# A minibinder against a DUF600 family protein

The surface covered by the binder comprised a stretch of sheet, the helix beside it and nearby loops, all belonging to a DUF600 family protein from an unclassified Agarivorans. The binder, 73 residues long, met this surface with two strands, a helix and connecting loops.

Target sequence, possibly a single domain: MDQNSVELLQKIFEIIDSDLSSKGFDYLRFEYSCLRWDGLGMKECSLTFHDDEGLHEDCSIEDHKIHFLFDDLHREMKDRGEDWKSCFIIFEQGKVKTRFGYEENPPPW

Starting binder: LPSYKLAIAFSRNADRELARELAKEARAALEEAERRGLSEEELSRRLDEIVRRFLARSPGTKKLFFVAVRPAQ

A model of the two together, with the target as the first chain:
């Protein structure tokens, strides 16, 4: 993965971390998903995290710049032949992992 | 005349048909803003109103729709 894509992923992680920290959460694990429908110009997002009190689902990120960061990430990767349709950012045990899916997502209706 | 980019996203729990309708309205607002020369601030305010109307049609208190705008440069 090129340096520009790494920098975009770092900015995405920083937004997620800052949002959870600003809300007072000391998370142990999170998963953020971004599903794209490029023909519709839409994305589906989802944040789930765990802390000492349990599972928190359906969380939102206040900083909407994250959606442009995913668009920029997609553009950078697509320009190099990686036209992903889904991206999963997983934090666990102090490490960040990223997975990309290349299959079209089912229509959102 | 100004040129803008939109980012449109929705939560996994959002009503998918409402999200699709919102996206159509947001794009129409962008096109009108570009045609009329509206500022980014005015376009943002119009997009915020669109989001507010669609949230009012959705159950619950969680934020379900996300729209952002920036200059196309």
């Amino acid at each position: 993965m090129d340096q520009n894509s790494v920098e975009l992923l770092q900015k995405i992680f920083e937004i997620i971390d800052s949002d959870l920290s600003s809300k007072g959460f000391d998370y142990l694990r999170f998963e953020y998903s971004c599903l794209r429908w490029d023909g519709l110009g839409m994305k589906e997002c989802s944040l789930t995290f765990h802390d000492d009190e349990g599972l928190h689902e359906d969380c939102s990120i206040e900083d909407h710049k994250i959606h442009f960061l995913f668009d920029d990430l997609h553009r950078e990767m697509k320009d190099r032949g990686e036209d992903w349709k889904s991206c999963f950012i997983i934090f666990e045990q102090g490490k960040v992992k990223t997975r990309f899916g290349y299959e079209e997502n089912p229509p959102p209706w | 005349l100004p040129s803008y980019k939109l980012a449109i996203a929705f939560s996994r729990n959002a009503d998918r048909e409402l999200a699709r309708e919102l996206a159509k309205e947001a794009r129409a607002a962008l096109e009108e803003a570009e045609r009329r020369g509206l500022s980014e601030e005015e376009l943002s305010r119009r997009l915020d109103e669109i989001v507010r109307r669609f949230l009012a049609r959705s159950p619950g208190t969680k934020k379900l729709f996300f729209v952002a705008v920036r200059p196309a440069q």

All structures and outcomes were computed, and none was confirmed by experiment. Each candidate carried one or two swaps in the binder and was compared with the baseline, the best design up to that point.

## The strands and the target helix

The L6R candidate was predicted to bind far more weakly than the baseline. L6, in the binder's first strand, had only grazed target F68 and D71, and with arginine the complex could not be placed reliably. Such light contacts did not explain the size of the loss.

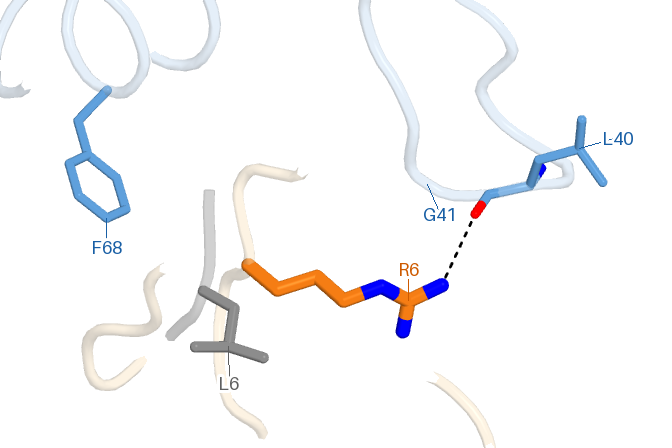
L6R near target L40, G41 and F68, with the old side chain gray, the new one orange and target residues blue. In every panel, a dashed line is a polar contact in that particular model; the text counts only contacts that most of the models share.

With R70V, in the second strand, predicted binding was diminished. Arginine had lain against target F68 and formed a salt bridge with target D72, whereas valine kept only the F68 contact. Binder A7 and F66 also lost touch with target H67 and C45, respectively. The missing charge pair was a likely cause.

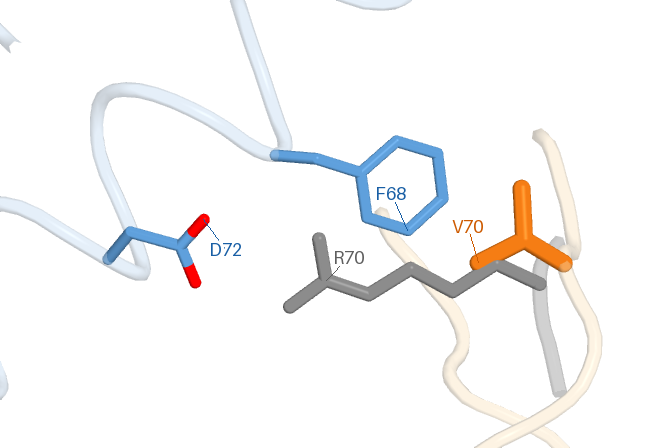
R70V with target F68 and D72.

Under A7F, the modelled interaction was strongly disfavoured. The first-strand alanine had nestled against target H67 and F68, and phenylalanine yielded no dependable binding geometry. A space suited to a methyl group probably could not admit a ring.

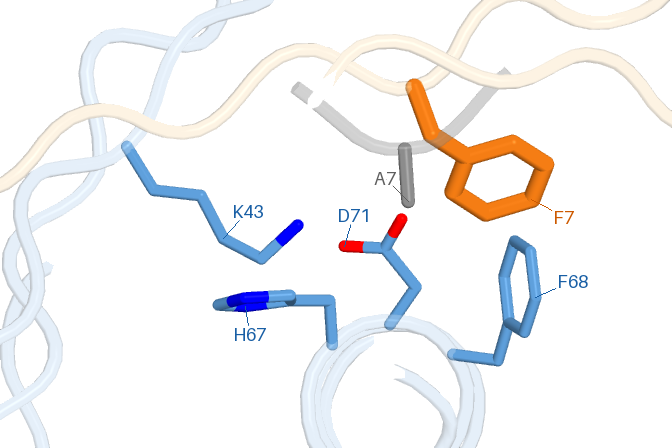
A7F with target K43, H67, F68 and D71.

The I8L swap was a predicted improvement and entered the baseline. Both residues paired their backbone with that of target K43, and leucine's backbone made a further hydrogen bond to that residue, although binder F66 lost contact with target C45. Moving the side-chain branch away from the backbone may have eased strand pairing in this setting.

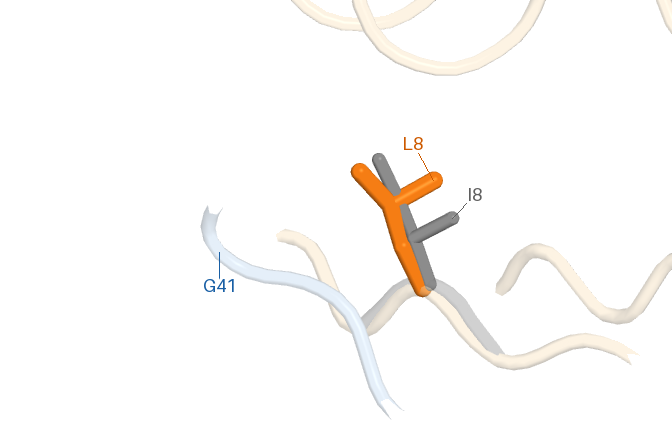
I8L with target G41.

Where F66Y was made, predicted affinity climbed, and the swap was kept. The second-strand phenylalanine had touched target S60, H64 and H67, while tyrosine retained only H67. No hydrogen bond to the target appeared for the new hydroxyl, so the contacts left the gain unexplained.

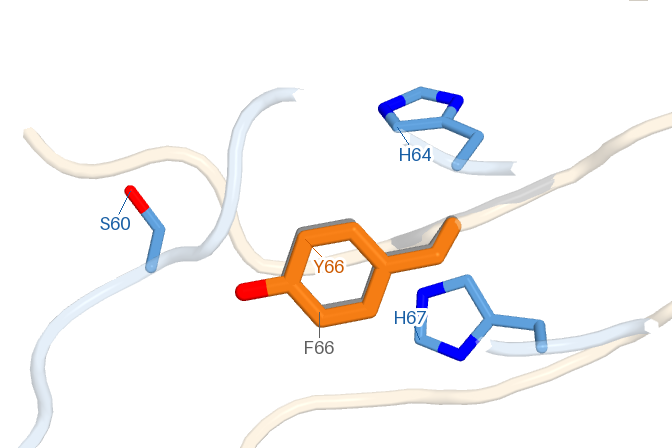
F66Y with target S60, H64 and H67.

## The binder helix and the sheet edge

With A23Y and R27Y together in the binder's first helix, the candidate was predicted to underperform the baseline. Y23 extended alanine's contact with target M42 to G41 and hydrogen-bonded to the target K43 backbone. Y27, however, merely brushed G41, where arginine had bonded to the backbone of target L40 and G41. Binder R12 also exchanged hydrogen-bond partners. Losing the R27 bonds may have outweighed the gains, but neither swap was tested alone.

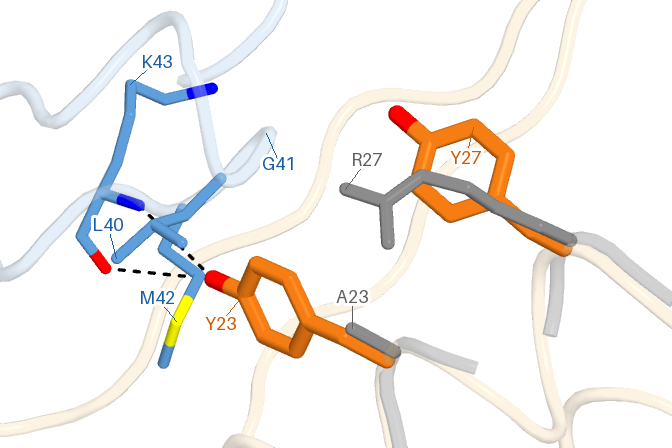
A23Y and R27Y with target L40, G41, M42 and K43.

The candidate combining A9V and R16F had much weaker predicted binding. In the first strand, valine added target C45 to alanine's contacts with K43 and H67. In the helix, phenylalanine touched target L40 and P108 but surrendered arginine's salt bridge with target E44 and its contact with W109. Binder A7 lost target H67, and binder L8 its additional bond to K43. Strand crowding, the lost charge pair or both could have been responsible.

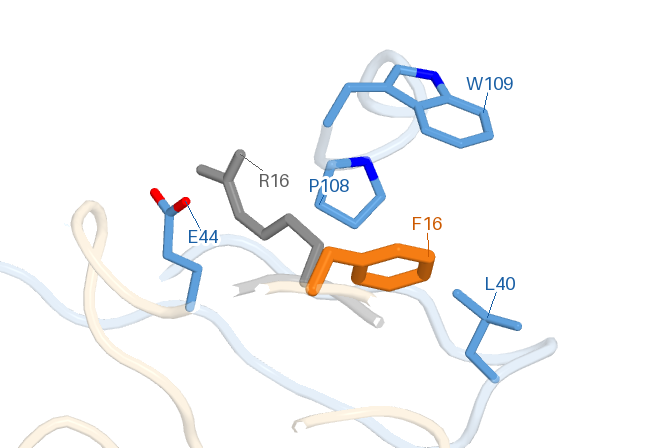
R16F with target L40, E44, P108 and W109.

In the presence of N13H, computed binding fell sharply. Asparagine, in the loop after the binder's first strand, had only skimmed target D58 in this baseline, whereas histidine rested against it and formed a hydrogen bond. The contacts therefore gave no reason for the decline.

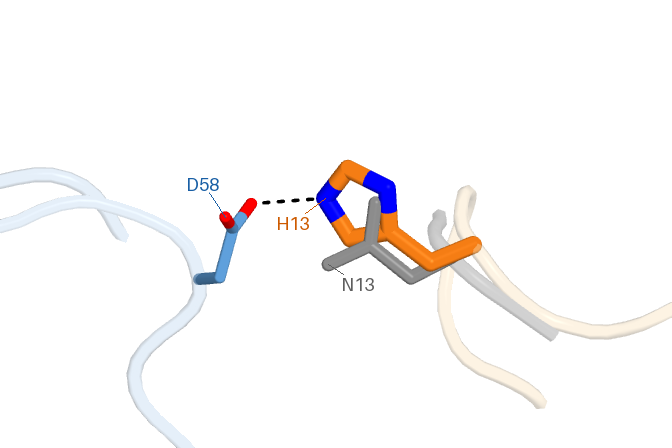
N13H with target D58.

Under L8E, the predicted interaction was heavily disfavoured. Leucine had supported backbone pairing with target K43, but glutamate left the binder without a trustworthy placement. A charge was probably costly beside this largely nonpolar patch, which included target L35, W37 and M42.

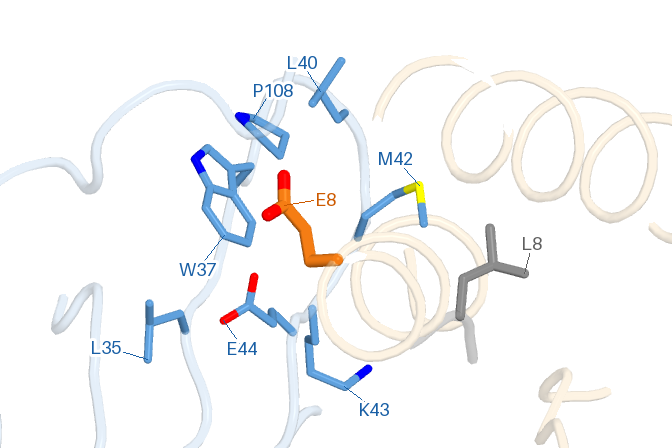
L8E, laid onto the earlier design's pose, with target L35, W37, L40, M42, K43, E44 and P108.

S11N, at the end of the first strand, was an improvement in the predictions and was carried forward. Serine had been in only marginal contact with target E44 and C45, while the longer asparagine hydrogen-bonded to the target D58 backbone. Binder R12 lost its bond to target S46, but binder Y66 reached target S60, and binder V67 and A68 engaged target H64. The new bond may have helped seat both strands.

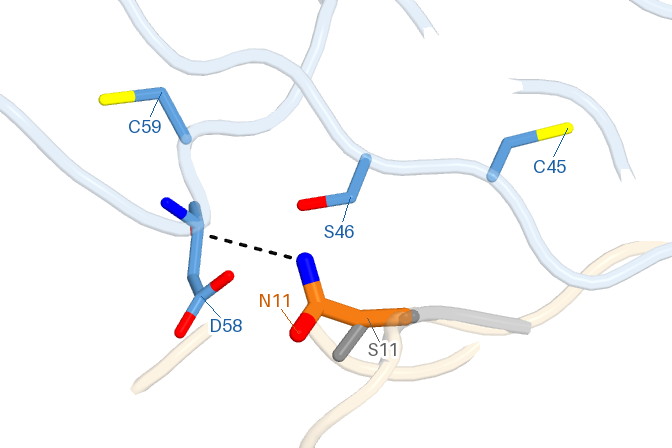
S11N with target C45, S46, D58 and C59.

## Around the strands and their flanking helices

Where L6K was made, predicted affinity dropped steeply. Leucine's faint contacts with target F68 and D71 gave way to an uncertain complex, as with arginine. Both results suggested that a long, positively charged side chain was unsuitable here despite the nearby aspartate, perhaps because leucine supported the binder's own fold.

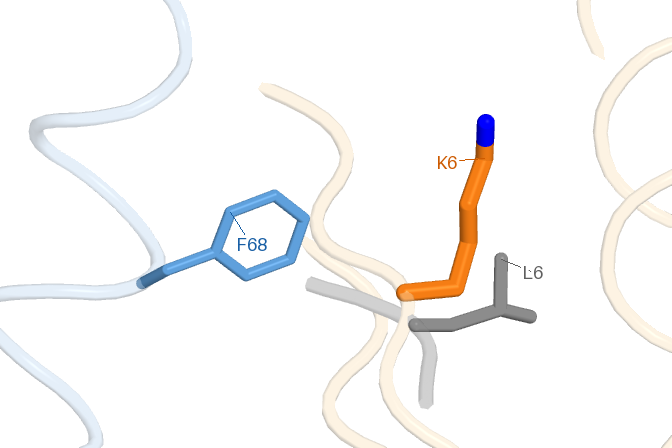
L6K with target F68.

With L22F and L55D in place, the binder was predicted to outbind the baseline, and both swaps were retained. Neither leucine had touched the target consistently. F22, in the first helix, now met target M42, while D55, in the second, still made no stable contact. Binder L8 also reached M42, R20 reached target L40, and R12 paired its backbone with target C45. Fuller burial of the methionine was a plausible explanation, although the swaps were not separated.

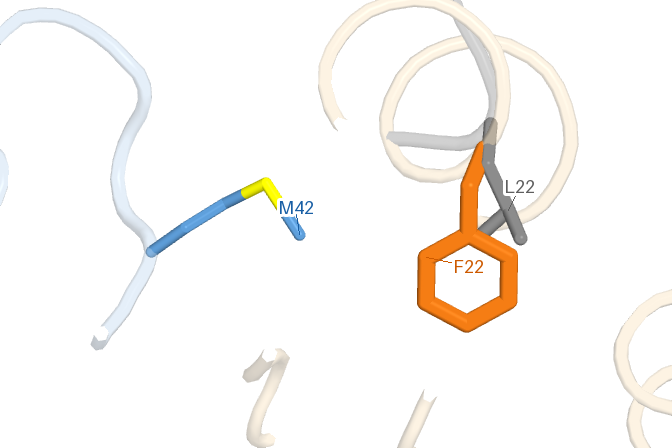
L22F with target M42.

The V69I candidate had predicted binding on par with the baseline, which kept valine. Both side chains, in the second strand, only glanced off target F68, so the added carbon apparently found little to engage.

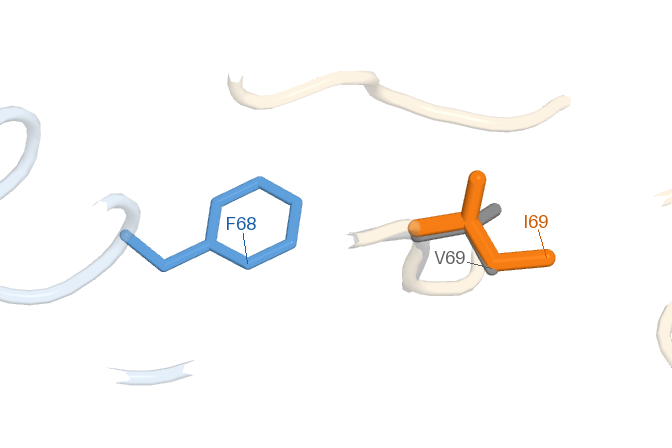
V69I with target F68.

In the presence of R70F, modelled binding was greatly reduced. Like valine, phenylalanine kept the target F68 contact but could not pair with D72. Binder K63 also lost its salt bridge with target E62, and binder Y66 and A68 parted from target S60 and H64, respectively. Both replacements pointed to a need for charge, and the ring may additionally have displaced the strand.

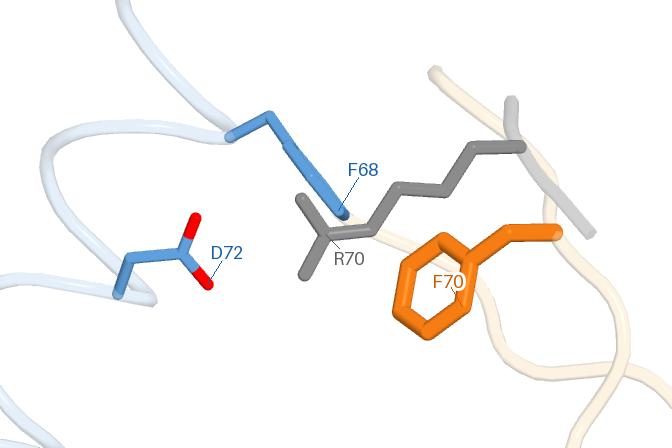
R70F with target F68 and D72.

Under the reversion L8I, the predicted interaction was essentially unaffected, and leucine stayed. Backbone pairing with target K43 persisted, while binder residues 8 and 22 both lost target M42 and binder Y66 gained target C45. Leucine's earlier advantage thus seemed to depend on the surrounding sequence.

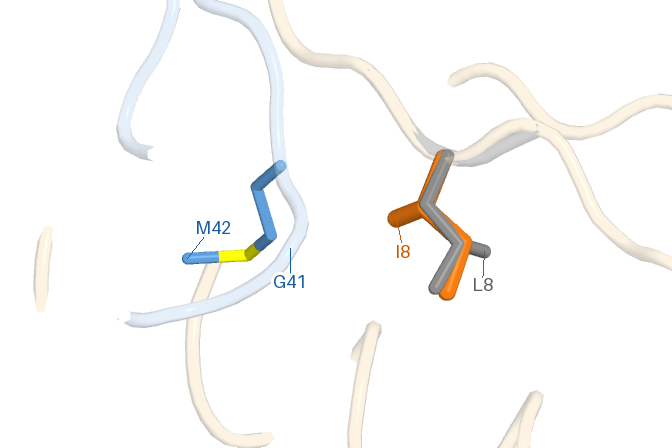
L8I with target G41 and M42.

The pair A9L and A19Y was a large predicted setback. Binder A9 had fitted against target K43 and H67, and A19, in the first helix, had lain at the fringe of target M42. With both enlarged, no credible complex emerged. Crowding was a reasonable inference, consistent with the A9V candidate, but neither experiment in the model isolated position 9.

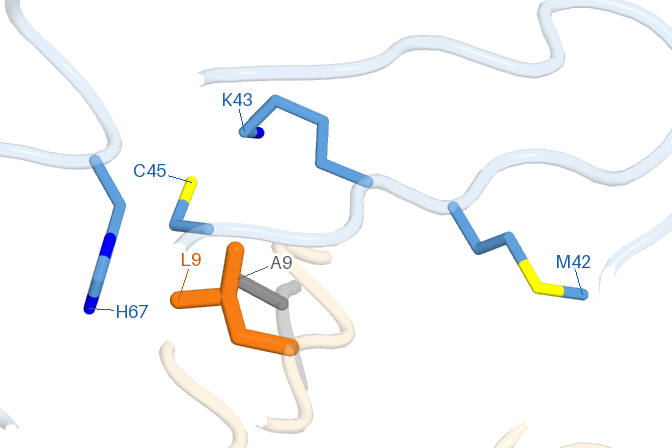
A9L with target M42, K43, C45 and H67.

## The interface as a whole

The best design carried I8L, S11N, L22F, L55D and F66Y, and was predicted to bind far better than the starting binder, with a confidently modelled interface.

Final binder: LPSYKLALAFNRNADRELAREFAKEARAALEEAERRGLSEEELSRRLDEIVRRFDARSPGTKKLFYVAVRPAQ

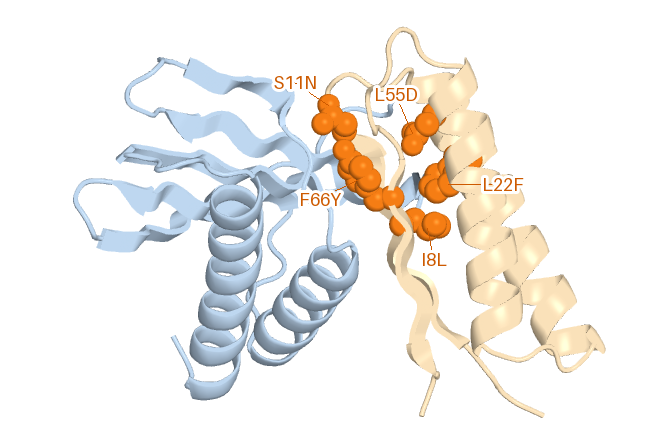
The final complex, with the target pale blue, the binder pale orange and side chains that differ from the start as orange spheres.

The predictions favoured a binder whose first strand paired with the backbone of target K43 and C45, through positions 8 and 10. Binder F10, never varied, covered target W37 and M42. Position 8 suited leucine or isoleucine, position 7 needed to stay small, and alanine remained the safest choice at 9. Asparagine was preferred at both 11 and 13, beside target D58. Tyrosine was favoured at binder position 66, against target H67, and phenylalanine at 22, against target M42, though only tested alongside D55.

Around this core, the favoured designs kept binder R70 paired with target D72. They also retained binder R16 against target E44 and R27 against the target L40 and G41 backbone, although the evidence for these came from double swaps. The changes to avoid were positive charge at binder position 6, negative charge at 8, histidine at 13, bulk at 7 and probably 9, and nonpolar replacements for the arginine at 70.